Interviewer: The target is an Asp23/Gls24 family envelope stress response protein from Streptomycetaceae. Its site comprises a strand, a neighbouring helix and nearby loops, and we start with a 93-residue minibinder.

Target: MNTRPGSLDDGASPPTPAVGLPPPAERGATVIPDRVVARIAARAARTAQSQRAALPPDRDGPTAPHASAAVRTGSVRLHLTMDLPYPTDIPQVCERIQRDVAERVAQLTGLKVGEVTLTVRRLVTTADASRGRVR

Starting binder: MSEEELKKAAEELLEILKNGGDYKEYMKRLKLTEEERKKFRKYSEEKKEEIGIDDNAVLSLIEFIIFRPEGEEVELKYDPKEGVSKIYRRRKN

Structure prediction before any mutation:
């Protein structure tokens, strides 16, 4: 088989440029669904919790953070629900988590975060974690 | 419960929280009425000052445990413009 001009003849596909979709935050006219922002917020909350208020694994597993979002034109309000470890400084830890989530959502979506509410579902005690380790 | 019993219960709760112990079993046995919850909070705060606990973690645990009676939620509101989170209680329904 003759090599053609401009052709690459290796067994691996040449790198193809990815289809260039603009970033979500490129223009303010883009509509981002509530569920997409909520998913971003929930992931950000999981990351923030692991860094600031990590929960030990247990048999029943603490419930992962949940998030909901109410998107308006150019802005969003977030509501988070999560478990926290015991003992903990609830106001301080929650403020840090809320700030982390607000910053990450603004960074990824370009939306102005107007408010982040956080509901503490339950405290996970040492007894809860011990039961989860017993099989 | 008498006031003396509530004061003793408040002291015991503070010791449990300070040591990271299992407060859930303890509170389950108390079964406080709404009036008893208010008195319990007052006595817990007085005892905290008496023994010199200046630990925001212990204080927030007392507030979370005592101020989460049946039908109430504890929420925190964060406004990015102010950069401060504030504790706020909301009655469910």
């Amino acid at each position: 088989m003759n090599t053609r001009p401009g052709s690459l003849d290796d067994g691996a596909s040449p790198p193809t440029p990815a289809v260039g979709l603009p970033p979500p935050a490129e223009r303010g006219a883009t509509v981002i669904p509530d569920r997409v922002v909520a998913r971003i917020a929930a992931r950000a909350a999981r990351t923030a919790q692991s860094q600031r208020a990590a929960l030990p694994p247990d048999r029943d597993g603490p419930t992962a953070p949940h998030a909901s979002a109410a998107v308006r034109t150019g802005s969003v309000r977030l509501h988070l629900t999560m478990d926290l470890p015991y003992p903990t400084d609830i106001p301080q830890v929650c403020e840090r988590i809320q700030r982390d989530v607000a910053e990450r959502v603004a960074q990824l979506t370009g939306l102005k975060v107007g408010e982040v509410t956080l509901t503490v579902r339950r405290l996970v005690t040492t007894a809860d974690a011990s039961r989860g380790r017993v099989r | 419960m008498s006031e003396e019993e509530l004061k003793k219960a408040a002291e015991e709760l503070l010791e449990i929280l300070k040591n990271g112990g299992d407060y859930k079993e303890y509170m389950k046995r108390l079964k406080l009425t709404e009036e008893e919850r208010k008195k319990f909070r007052k006595y817990s705060e007085e005892k905290k000052e008496e023994i010199g606990i200046d630990d925001n973690a212990v204080l927030s645990l007392i507030e979370f445990i005592i101020f989460r009676p049946e039908g109430e939620e504890v929420e925190l509101k964060y406004d990015p413009k102010e950069g401060v989170s504030k504790i706020y209680r909301r009655r469910k329904n």

Designer: Every structure and outcome here is computed rather than measured, so each is at best a reasonable guess.

Interviewer: The first round gives the binder leucine in place of Gly21, tyrosine in place of Pro80 and arginine in place of Ser85. Harmful or helpful?

Designer: Very harmful, the prediction says. In the starting binder's loops, Gly21 hydrogen-bonds through its backbone to target Tyr86 and Pro80 rests against target Val113. Ser85, on the second strand, bonds to target Glu95 and Gln98. The variant has no reliable placement, so I cannot single out a cause.

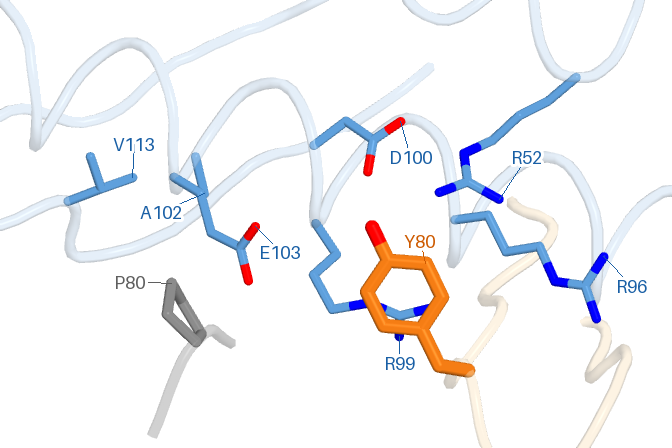
Tyrosine in place of Pro80, overlaid on the earlier pose near target Arg99 and Val113, with the old side chain gray, the new orange and target residues blue. In every panel, a dashed line is a polar contact in that particular model; the text follows the consensus of the predictions, so the two can differ.

Interviewer: How do isoleucine in place of Val58 and glycine in place of Glu75 affect recognition?

Designer: Predicted recognition improves, making this the running best. Position 58, on the binder's fourth helix, makes no lasting contact either way. On its first strand, glycine gives up glutamate's hydrogen bond and packing with target Thr119, while neighbouring Leu76 gains contact with target Pro91. Losing the side chain may let the strand settle better, though neither replacement is isolated.

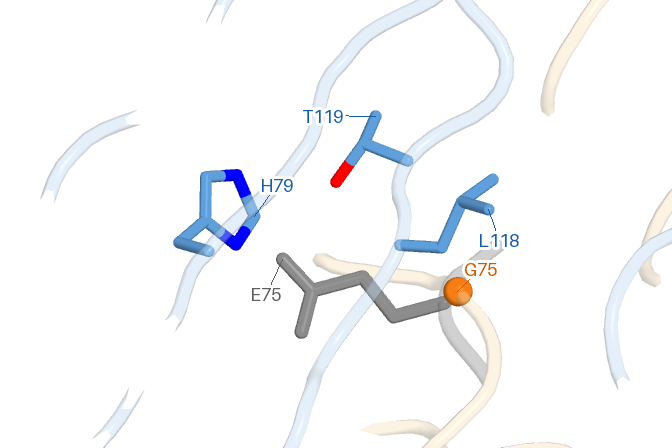
Glycine in place of Glu75, near target Leu118 and Thr119.

Interviewer: Do alanine in place of Asp22 and arginine in place of Lys77 leave binding unchanged?

Designer: No, predicted binding drops sharply. Arginine, on the first strand, keeps lysine's contact with target Thr117 and adds a salt bridge to target Glu115. But loop position 22 stops grazing target Ala127, and binder Ser85 loses its backbone hydrogen bond to target Glu95. A new salt bridge does not guarantee a gain.

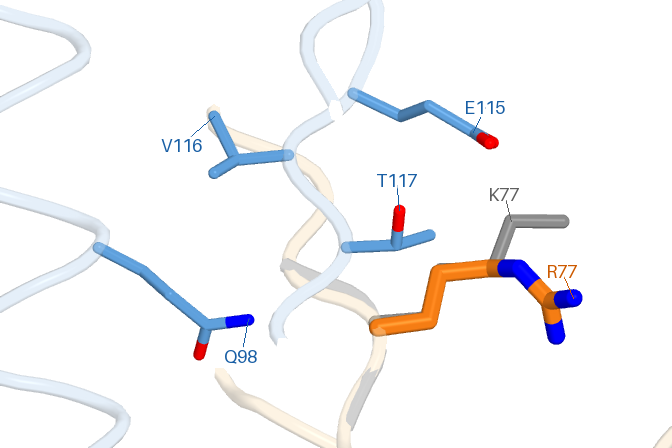
Arginine in place of Lys77, near target Glu115 and Thr117.

Interviewer: Do methionine in place of Phe40, arginine in place of Lys77 and leucine in place of Lys92 hurt or help?

Designer: Neither; the prediction is roughly neutral, and the running best stays. Arginine again pairs with target Glu115, and binder Ile62 picks up target Leu123. Positions 40, in the third helix, and 92, in a loop, have no steady target partner before or after.

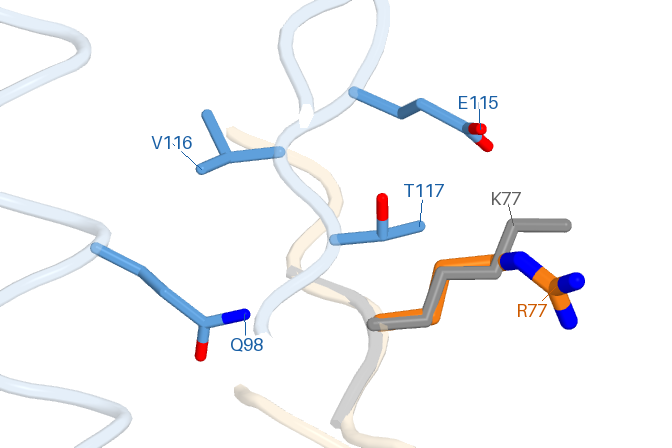
Arginine in place of Lys77, beside target Glu115, Val116 and Thr117.

Interviewer: What happens to recognition with asparagine in place of Arg68 and arginine in place of Lys77?

Designer: It is predicted to suffer badly. Binder Arg68 normally reaches from a loop to hydrogen-bond with the target's backbone. Asparagine may be too short for that, but with no dependable pose this is only an inference.

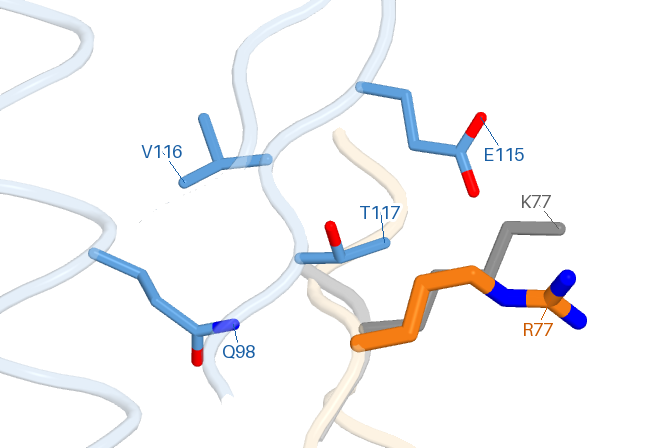
Arginine in place of Lys77, with target Gln98, Glu115 and Thr117.

Interviewer: Is binding the same with alanine in place of Leu61, serine in place of Phe64 and arginine in place of Lys77?

Designer: No, modelled binding goes up, and all three join the running best. On the fourth helix, Leu61 touches target Ile90, whereas alanine meets both Ile90 and Pro91. Position 64 has no steady contact in either design. Binder Ile58, Ile62 and Ile65 gain target Asp89, Tyr86 and Ile90 respectively, and Arg77 makes its salt bridge. Smaller side chains may let the helix fit more closely, but the credit belongs to the set.

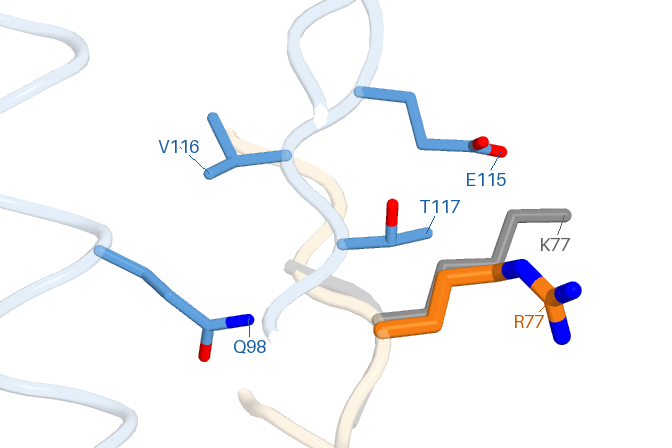
Arginine in place of Lys77, alongside target Glu115 and Thr117.

Interviewer: Is isoleucine in place of Lys24 harmful or helpful?

Designer: Severely harmful, by prediction. Lys24, on the binder's second helix, forms a salt bridge with target Asp128, hydrogen-bonds to the backbone of target Leu123 and lies against target Thr125. Isoleucine can supply neither polar interaction, which probably explains why no convincing complex emerges.

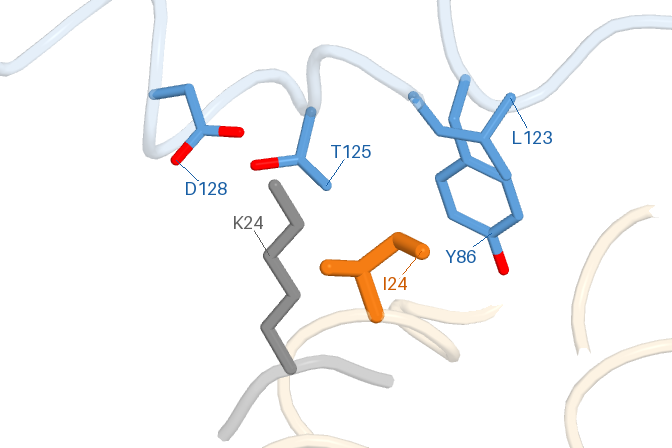
Isoleucine in place of Lys24, overlaid on the earlier pose near target Leu123, Thr125 and Asp128.

Interviewer: How does recognition respond to glutamine in place of Ile58 and glutamate in place of Arg68?

Designer: Computed recognition suffers. Glutamine trades contact with target Asp89 for hydrogen bonds to the backbone of target Thr88 and Ile90, and the helix's packing shifts. Glutamate loses arginine's bonds to the backbone of target Val120 and Arg121, plausibly because a carboxylate cannot donate hydrogen bonds to carbonyls.

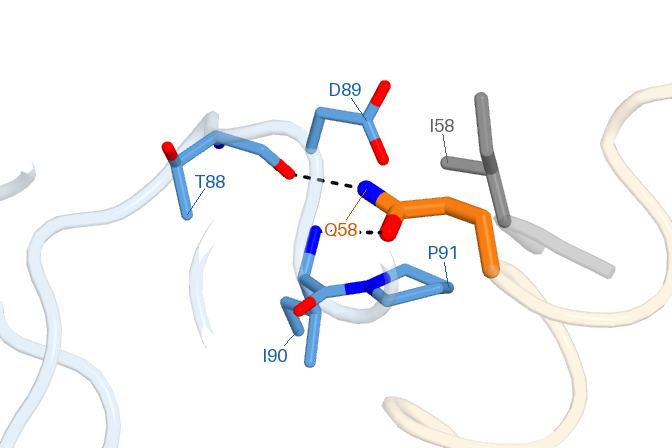
Glutamine in place of Ile58, near target Thr88, Asp89 and Ile90.

Interviewer: Does aspartate in place of Gly75 leave binding unchanged?

Designer: No, expected binding falls steeply. Glycine only brushes the target strand. Aspartate hydrogen-bonds to target Thr119, but binder Leu76 loses target Pro91 and binder Tyr88 loses target Thr117. As with the original glutamate, an acidic side chain here seems to cost packing nearby.

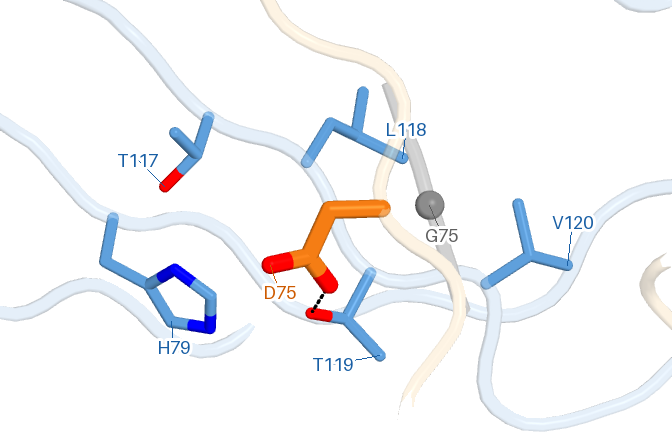
Aspartate in place of Gly75, near target Thr117 and Thr119.

Interviewer: Do glutamate in place of Gly75, lysine in place of Arg77 and glutamate in place of Pro80 help or harm?

Designer: They are predicted to do great harm. They undo two retained strand replacements and remove the proline that meets target Val113. The variant's position is too uncertain to show which matters most.

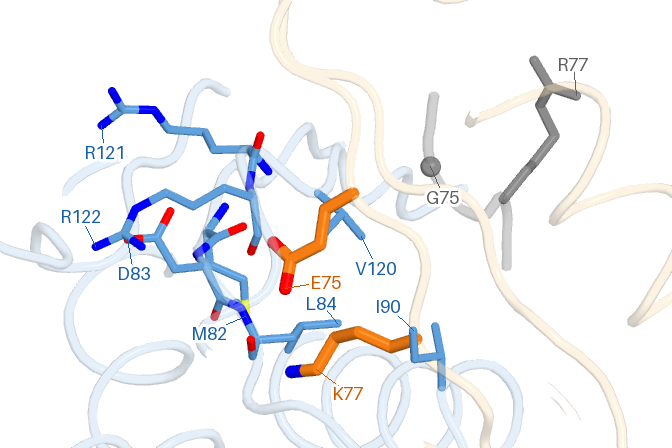
Lysine in place of Arg77 and glutamate in place of Gly75, overlaid on the earlier pose, with target Ile90, Val120 and Arg121.

Interviewer: What do phenylalanine in place of Ile66 and glycine in place of Glu73 do for recognition?

Designer: Modelled recognition is far poorer. Ile66, on the fourth helix, only skims target Leu123, while Glu73, on the first strand, hydrogen-bonds to target Thr119. The ring might crowd its surroundings, or glycine might loosen the strand; there is no trustworthy pose to decide.

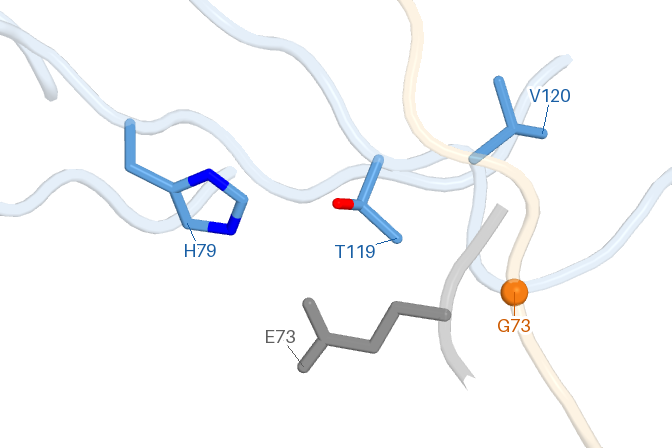
Glycine in place of Glu73, near target Thr119 and Val120.

Interviewer: Does binding stay level with methionine in place of Phe40 alone?

Designer: No, predicted binding rises, and this becomes the running best. Neither side chain steadily touches the target, and binder Ile65 even loses target Ile90, so the contacts do not explain the gain.

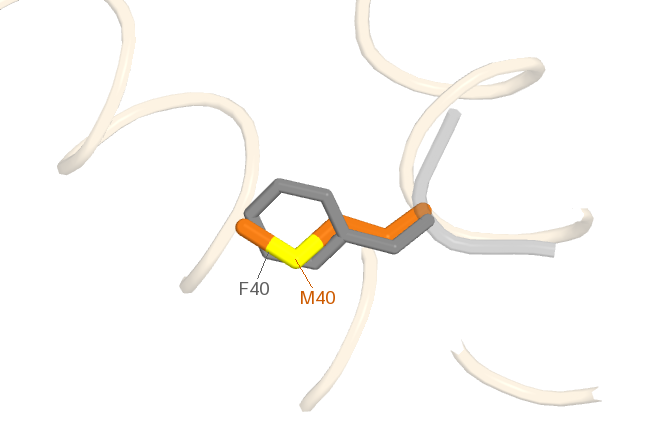
Methionine in place of Phe40, with the old binder overlaid on the new pose and no target residue close enough to draw.

Interviewer: Is isoleucine in place of Arg68 helpful or harmful?

Designer: Strongly harmful, as computed. The loop loses its hydrogen bond to the backbone of target Val120, and isoleucine finds no substitute contact. Together with the asparagine and glutamate variants, this suggests a need for a long hydrogen-bond donor.

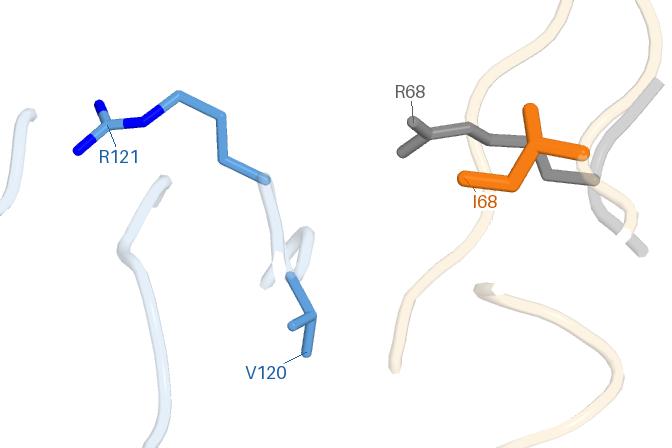
Isoleucine in place of Arg68, near target Val120 and Arg121.

Interviewer: How is recognition with tyrosine in place of Gly21 and tryptophan in place of Glu73?

Designer: Much worse, in the prediction. Both introduce large rings, one where the binder's loop meets target Tyr86, the other where its strand meets target Thr119. Either might not fit, but the variant cannot be placed with confidence.

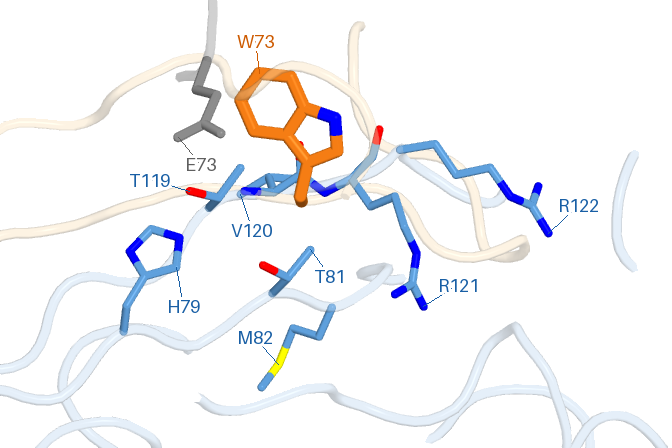
Tryptophan in place of Glu73, overlaid on the earlier pose near target His79, Thr119 and Arg121.

Interviewer: Is binding unaltered by tyrosine in place of Ile62, isoleucine in place of Leu76 and tyrosine in place of Glu82?

Designer: No, computed binding plunges. Binder Ile62 leans on target Tyr86, and Glu82, in a loop, has no steady target contact. Binder Leu76 nestles against target Pro91 and Cys94, its backbone bonding to target Gln98 and Leu118. Extra bulk or altered branching could spoil the fit, though no reliable pose confirms it.

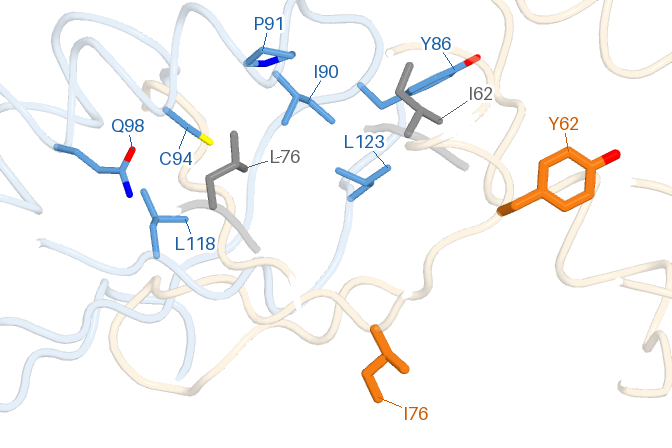
Isoleucine in place of Leu76 and tyrosine in place of Ile62, overlaid on the earlier pose near target Tyr86, Pro91 and Cys94.

Interviewer: Do leucine in place of Ile65 and asparagine in place of Glu73 harm or help?

Designer: The predicted harm is large. Leucine still touches target Val120 and Leu123, and asparagine still touches target Thr119. The losses lie elsewhere and may contribute: binder Lys24 no longer packs against target Asp128, nor binder Leu76 against target Pro91.

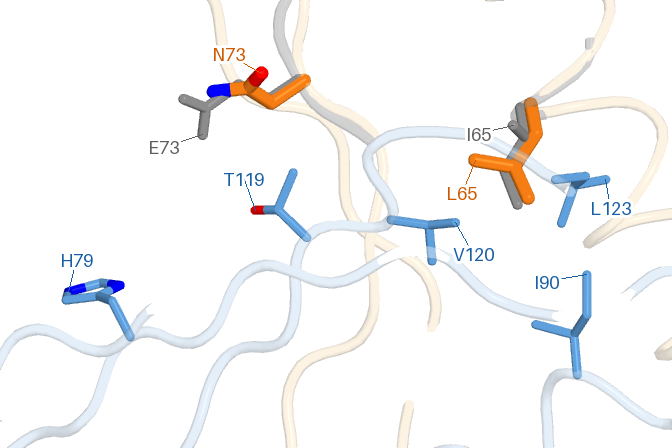
Leucine in place of Ile65 and asparagine in place of Glu73, near target Thr119, Val120 and Leu123.

Interviewer: Which design is best overall?

Designer: The one from round twelve, carrying Met40, Ile58, Ala61, Ser64, Gly75 and Arg77. It is predicted to bind far better than the start, with a confidently modelled interface.

Its sequence: MSEEELKKAAEELLEILKNGGDYKEYMKRLKLTEEERKKMRKYSEEKKEEIGIDDNAILSAIESIIFRPEGEEVGLRYDPKEGVSKIYRRRKN

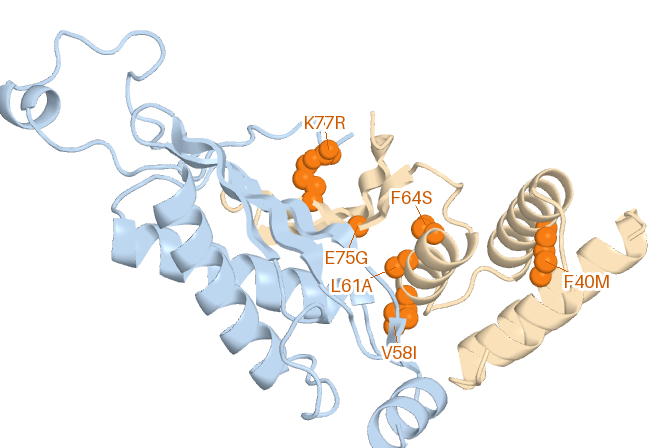
The whole final complex, target pale blue and binder pale orange, with side chains that differ from the start as orange spheres.

Interviewer: So what does this target want from a binder?

Designer: The predictions favor a strand whose Val74, Leu76 and Tyr78 pair backbone to backbone with target Val120, Leu118 and Val116, with the leucine and tyrosine side chains against the target helix. Binder position 75 does best as glycine. Arg77 complements target Glu115, though its benefit is never isolated.

They also favor nonpolar contact from the binder's small Ala61, with Ile62 and Ile65, across target Tyr86, Ile90, Pro91, Val120 and Leu123, plus long, positive hydrogen-bond donors at binder positions 24 and 68. Met40 helps for reasons unseen.

They argue against acidic residues at binder position 75 and against removing either donor. More tentatively, since those replacements come in groups, they favor leaving the binder's Gly21, Glu73 and Pro80 alone.